Substitutions in a nanobody against a bacterial DUF5680 protein

The target was a bacterial protein containing a DUF5680 domain, and the sequence used may represent that domain alone. Its binding site combined a largely hydrophobic stretch of strands with part of a helix and neighbouring loops.

Target sequence: MILGEEVIWRNDTPLWSMNYYGRVTGEPFSGDFLKAALFEVPADKPYRGPDIFRQGDYTYHCQTNSDFTWFQGYEDIFYLDTRIYELHFHGGIIV

Starting nanobody (VHH): EVQLVESGGGVVQPGRSLRLSCAASGFTISDYFMHWVRQAPGKGLEWIGNIGRNGGTSYNPSLKSLVTISRDDSTNTLYLQMNSLRAEDTAIYYCARLGFPALPFDEDAESYWGKGTLVTVSS

Backbone model:
Amino acid sequence: MILGEEVIWRNDTPLWSMNYYGRVTGEPFSGDFLKAALFEVPADKPYRGPDIFRQGDYTYHCQTNSDFTWFQGYEDIFYLDTRIYELHFHGGIIV
Amino acid sequence: EVQLVESGGGVVQPGRSLRLSCAASGFTISDYFMHWVRQAPGKGLEWIGNIGRNGGTSYNPSLKSLVTISRDDSTNTLYLQMNSLRAEDTAIYYCARLGFPALPFDEDAESYWGKGTLVTVSS
Repeated sequence: MILGEEVIWRNDTPLWSMNYYGRVTGEPFSGDFLKAALFEVPADKPYRGPDIFRQGDYTYHCQTNSDFTWFQGYEDIFYLDTRIYELHFHGGIIV
Repeated sequence: EVQLVESGGGVVQPGRSLRLSCAASGFTISDYFMHWVRQAPGKGLEWIGNIGRNGGTSYNPSLKSLVTISRDDSTNTLYLQMNSLRAEDTAIYYCARLGFPALPFDEDAESYWGKGTLVTVSS
């Protein structure tokens, strides 16, 4: 079970946050692959990754109903035909 | 060392246009997502928009028709064009390289902010 919240601050003033809930569901999970996928993110959702990214036997998917100010989404990773990681997230601008 | 320096603020009349600049040093601006954020007196932060590594932009929906973000990679400078300025656009304007964790527990994500440039829109 992966659970947490990330907040972006300027000094003591918050700008943005994301809550997430996820899990690794199989092997071989690769943090390096996840980082590579997130590096390819389009400008309109800089907090997670592209709709699809493949490298070797790994495939990353991301579905976001989003802009930076208000979003929710889901990402997963497949190794071959098996889902080995999944995460739900939501967040936006703090008012 | 990463530094961001905003300029171009000042007192302007309503209805006018203004372009802000953000000179970046210590990193290559096109390798990162760059953001503009403003803070009106007594208010919280308001995200204006960003520009990604491939030059794609996205904007706060409430400001989308009024602002344009661009950058000049040869001078390592970020720009914010603002049009049809109103009194409510009075704010300190910041450029930022915002850090987003690659993994849920990645504590290496760090944000860098300029000191801001004040824009005052008044008659």

Residues are numbered sequentially along each chain, with no antibody scheme applied. None of these binders was made or assayed; all structures and binding effects are predictions.

In the starting model, binder F100 in CDR3 sat among target I8, W16, P46, Y47 and F68. CDR1 and CDR2 met the target between F39 and P46, while framework residues covered the adjoining strands.

Step 1 made S111→P in CDR3, and binding was predicted to be comparable to that of the starting design. The serine had only grazed target I8, and the proline made no lasting contact, so there was apparently little to gain or lose. The starting design remained the current lead.

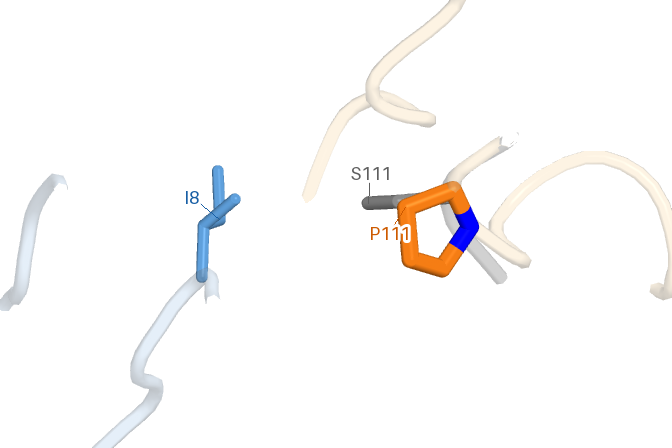
S111→P beside target I8, with the old side chain in gray, the new one in orange and the target residue in blue. Each close-up shows one of several predicted models, with close polar atoms joined by dashes; some don't hold up in repeat predictions, and the text doesn't count them.

Step 2 paired F33→D in CDR1 with R53→M in CDR2, which the prediction classed as affinity-reducing. Binder F33 had rested against target V41, P42, A43 and P46, and R53 had hydrogen-bonded to the backbone of target F39. The variant could not be placed reliably and was dropped. A charge against nonpolar residues and the loss of a hydrogen-bond donor were both plausible causes.

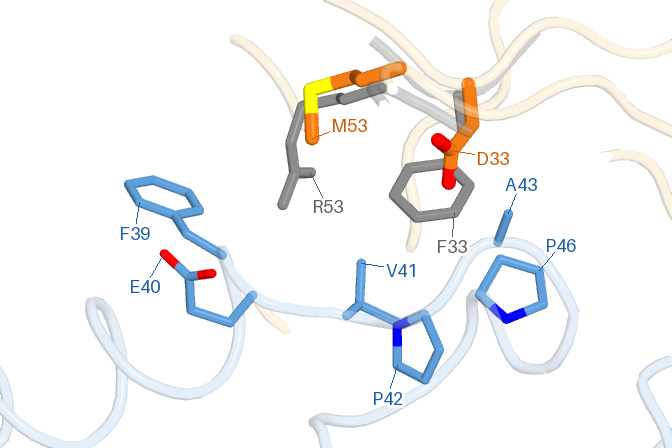
F33→D and R53→M, with target F39 through A43 and P46.

In step 3, the CDR3 variant F100→Y was modelled as binding about as well as the current lead. Tyrosine kept the contacts with target I8, P46 and F68, though not those with W16 and Y47. The pocket seemed to accept another aromatic ring without benefiting from its hydroxyl, and phenylalanine stayed.

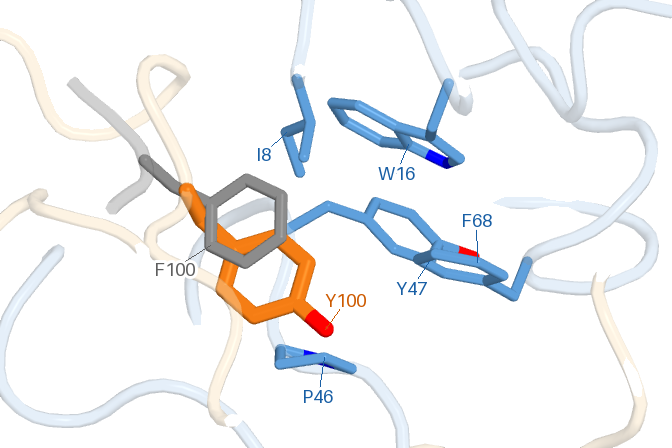
F100→Y among target I8, W16, P46, Y47 and F68.

With T57→F in CDR2 and P101→N in CDR3, made in step 4, binding was expected to change little. Position 57 only brushed target A43 with either side chain. Binder N101 added a backbone hydrogen bond to target E6, which the proline had simply touched, while binder H35 lost contact with target F68. The pair was not kept.

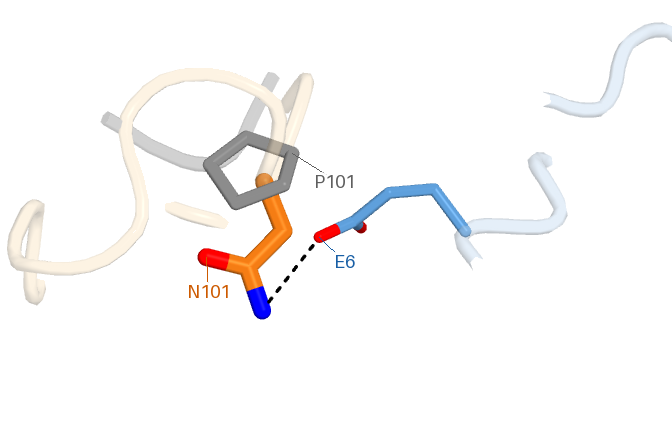
P101→N beside target E6.

Step 5 combined R53→A with F100→V and was predicted to reduce affinity sharply. Alanine could not supply the arginine's hydrogen bond to target F39, and valine offered much less surface to the pocket around target W16 and F68. Either loss could have mattered, but no dependable model of the complex emerged. The current lead stood.

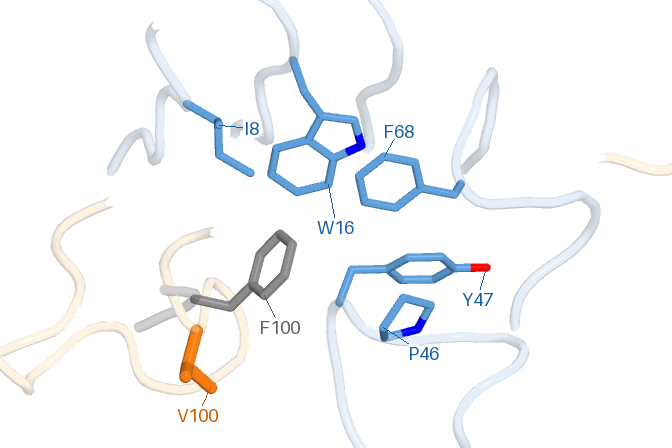
F100→V with target I8, W16, P46, Y47 and F68.

The CDR2 variant of step 6, S58→Y, was computed to be about as effective a binder as the current lead. Serine had hydrogen-bonded to the backbone of target A43 and touched D44. Tyrosine lay against both without that bond, and binder H35 parted from target F68. The added surface may have balanced these losses, and serine was retained.

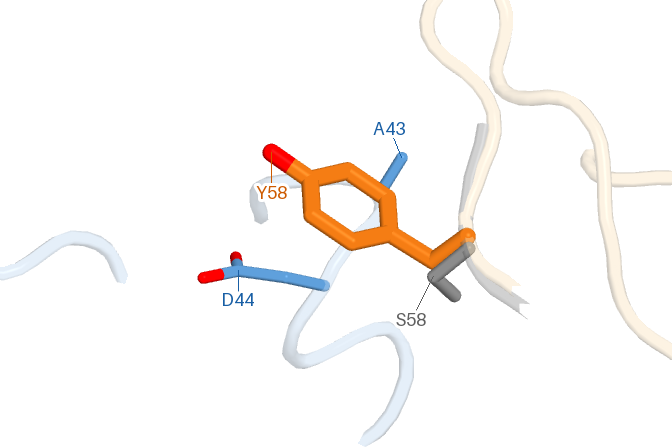
S58→Y beside target A43 and D44.

Step 7 made F33→N in CDR1 and G52→Y in CDR2, and predicted binding was poorer. The first removed the ring lying on the target's V41 to P46 loop, and the second added bulk where glycine had just reached target A43. Lost packing or crowding might explain the result, although the variant's position on the target was uncertain. Both were discarded.

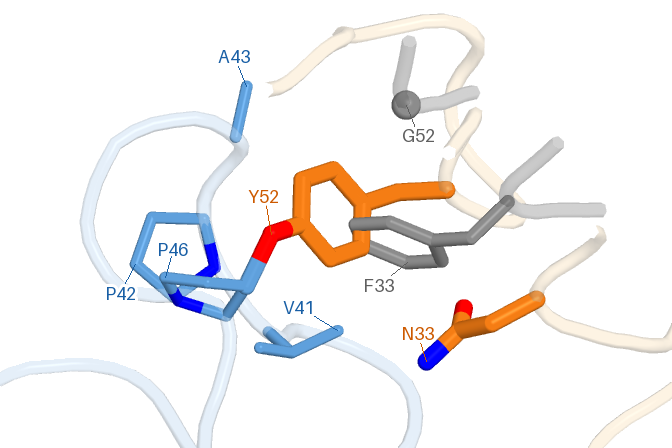
F33→N and G52→Y, with target V41, P42, A43 and P46.

Step 8, F105→R in CDR3, was predicted to be affinity-enhancing. The phenylalanine had no persistent contact with the target, whereas the arginine lay against F39 in the target helix. Arginine can present its long side chain to an aromatic ring while leaving its charge in water, which may have suited this spot. The variant became the current lead.

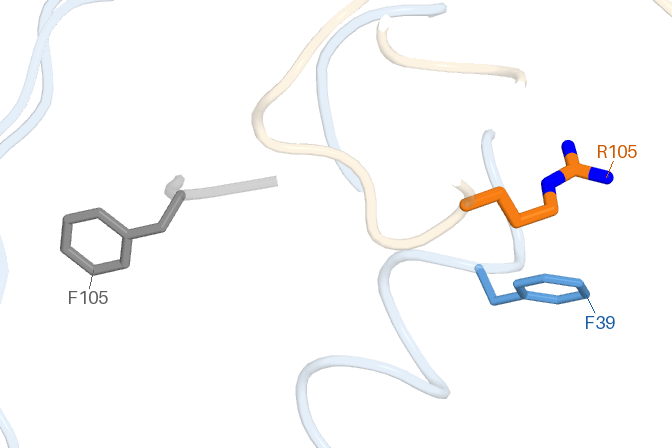
F105→R beside target F39, with the old binder superimposed on the new pose.

Step 9 introduced G99→A and P101→N on either side of binder F100, giving a stronger predicted binder than the current lead. Alanine lightly touched target E6 as well as I8, and N101 again made a backbone hydrogen bond to E6. Binder N60, A102 and L103 gained contacts with target T69, Y20 and L38, respectively, suggesting that the interface had settled differently. P101→N had brought no gain in step 4, but both its partner and the lead differed there, so neither substitution could be credited alone. Both were carried forward.

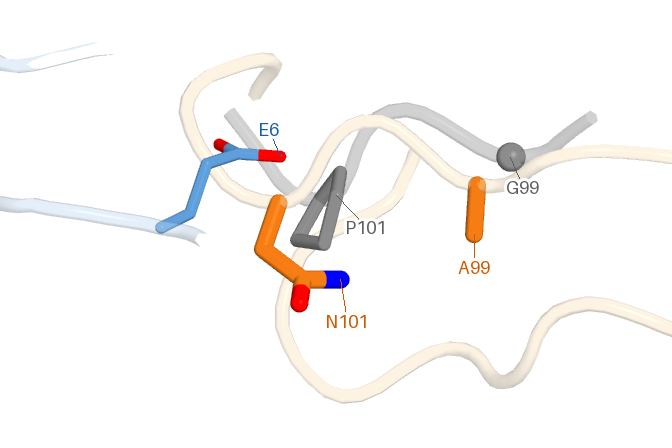
G99→A and P101→N near target E6.

When F100→S was made in step 10, binding was predicted to be far poorer. Serine held none of the ring's contacts with target I8, W16, P46, Y47 and F68. Binder N101 and A102 also lost their backbone hydrogen bonds to target E6, and A102 left target Y20, although binder H35 reached target F68. This single substitution suggested that the ring both filled the pocket and held the adjacent loop in place. F100 was kept.

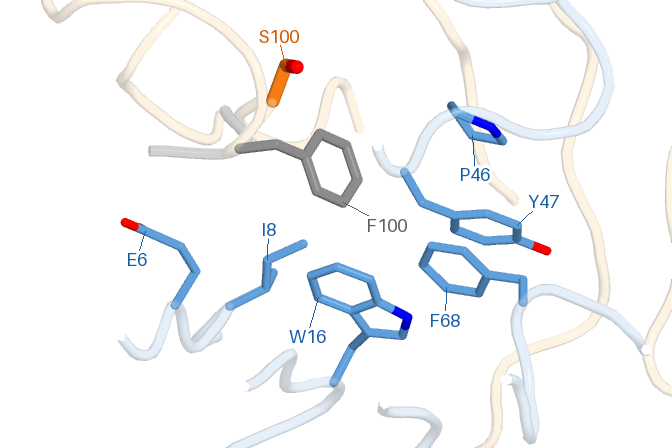
F100→S with target E6, I8, W16, P46, Y47 and F68.

Step 11, L103→F in CDR3, was classed as affinity-neutral in the prediction. Leucine had contacted target L38, V41, Y47 and R48. Phenylalanine instead met I2, Y20, L34 and Y85, with backbone hydrogen bonds to Y20 and R48. Binder R105 shifted from target F39 to L38, and binder A102 lost its bond to target R48. One arrangement had apparently replaced another of similar worth, and leucine remained.

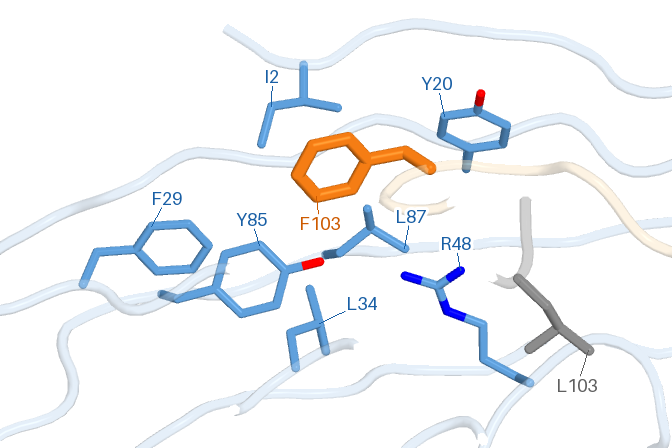
L103→F among target residues including I2, Y20, L34, R48 and Y85, with the old binder superimposed on the new pose.

In step 12, the variant carrying F33→I and N101→T was modelled as a stronger binder than the current lead. Isoleucine preserved the nonpolar contacts with target V41, P42 and P46 but gave up A43, against which binder N50 now rested. Threonine kept the backbone hydrogen bond to target E6 and added one from its hydroxyl. Binder R53 gained a bond to the backbone of target V41, while binder R105 left target F39. A closer fit at the loop, the extra bond to E6, or both may have helped. This variant became the current lead.

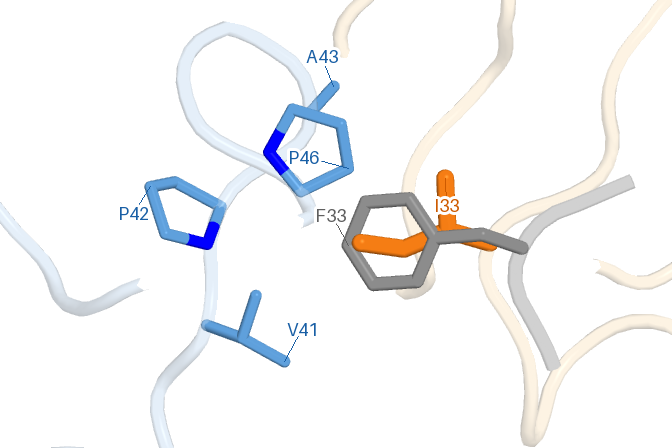
F33→I against target V41, P42, A43 and P46.

With S58→M and F100→L in step 13, binding was expected to be much poorer. Methionine touched target D44 as serine had, and leucine kept all the ring's partners except target E6, so these contacts explained little. Elsewhere, however, binder T101 lost its hydrogen bonds to E6 and binder N60 left target T69. Leucine may have supported CDR3 less well than a flat ring, though its effect was not isolated. The pair was rejected.

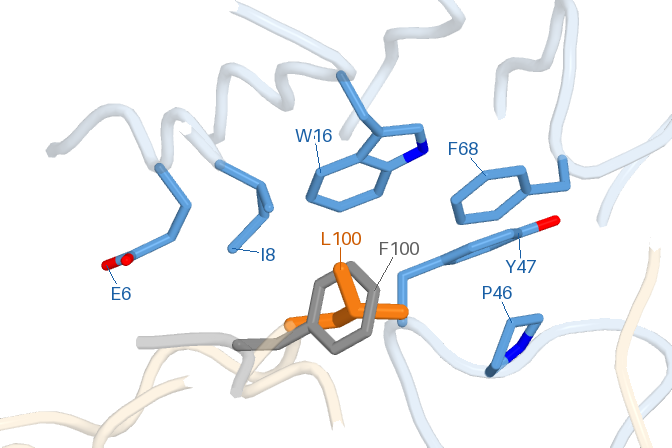
F100→L among target E6, I8, W16, P46, Y47 and F68.

Step 14 joined I33→D to A99→P, a combination computed to be strongly affinity-reducing. Aspartate lost target V41 and P42 and scarcely reached P46, while proline gave up alanine's light contacts with E6 and I8. Binder H35 and N50 also lost packing against the target loop, and binder R53 lost its bond to V41. As in step 2, aspartate seemed ill suited to this nonpolar patch, but proline might also have distorted CDR3. Neither was kept.

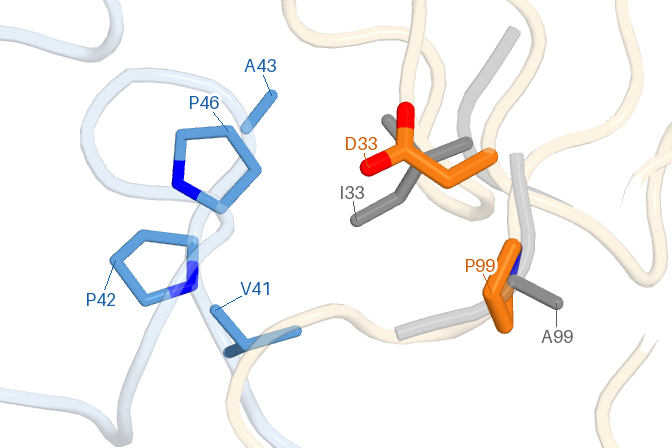
I33→D and A99→P, with target V41, P42, A43 and P46.

The variant of step 15, with N50→D in CDR2 and F100→V, was a far weaker predicted binder than the current lead. Asparagine had hydrogen-bonded to the backbone of target A43; aspartate, which lacks the amide donor, only grazed F68. Valine still reached target I8, W16 and P46, but not E6, Y47 or F68, and binder R53 lost its bond to target F39. Both substitutions may have contributed, and the lead was unchanged.

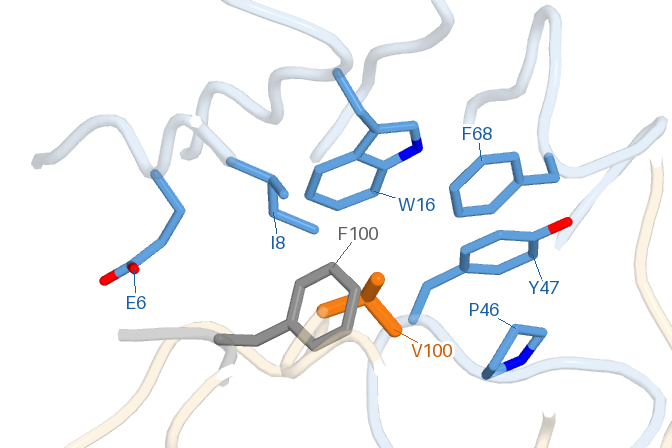
F100→V among target E6, I8, W16, P46, Y47 and F68.

When step 16 introduced G52→L and T101→N, predicted binding was far poorer. Glycine had sat close to target A43 and threonine had bonded to E6, but the new contacts could not be assigned with confidence. Because an earlier lead had tolerated N101, crowding at position 52 was the likelier cause, in keeping with step 7. The variant was set aside.

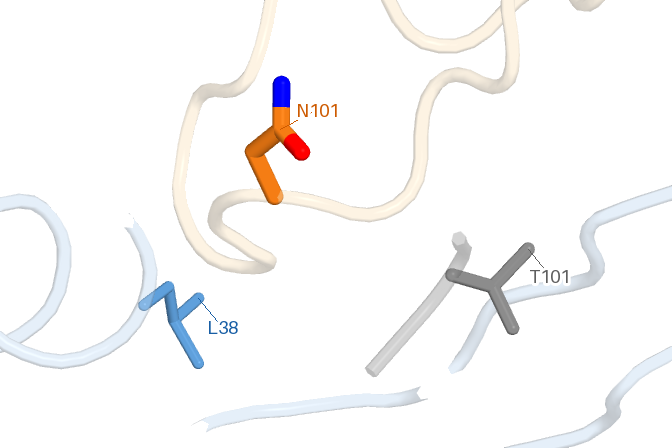
T101→N with target L38, the old binder being superimposed on the new pose.

The best design was therefore the lead from step 12, carrying F33→I, G99→A, P101→T and F105→R relative to the start. It was predicted to bind far better than the starting nanobody, and its interface was modelled with confidence.

Final sequence: EVQLVESGGGVVQPGRSLRLSCAASGFTISDYIMHWVRQAPGKGLEWIGNIGRNGGTSYNPSLKSLVTISRDDSTNTLYLQMNSLRAEDTAIYYCARLAFTALPRDEDAESYWGKGTLVTVSS

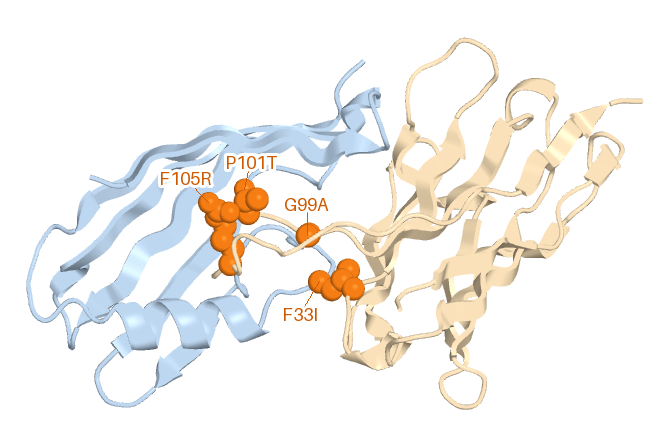
The final complex, with the target in pale blue, the binder in pale orange and side chains that differ from the start as orange spheres.

Overall, the predictions favored an aromatic ring at binder position 100, filling the pocket formed by target I8, W16, P46, Y47 and F68. Beside it, the preferred combination was alanine at 99 and threonine at 101, the latter hydrogen-bonding to target E6. Position 103 accepted leucine or phenylalanine, and arginine was preferred to phenylalanine at 105, although its contact with target F39 did not persist.

Along the target's F39 to P46 segment, the favored binder had a hydrophobic residue at 33, hydrogen-bond donors at 50 and 53, and glycine at 52. Binder framework residues V37, L45, W47, Y94 and W113 covered the surface around target R10, L15 and F68, but were never varied. The clearest change to avoid was a small polar residue at 100. On the less direct evidence of paired substitutions, the predictions also disfavored aliphatic residues at 100, aspartate or asparagine at 33, bulk at 52, proline at 99 and removal of the donors at 50 and 53.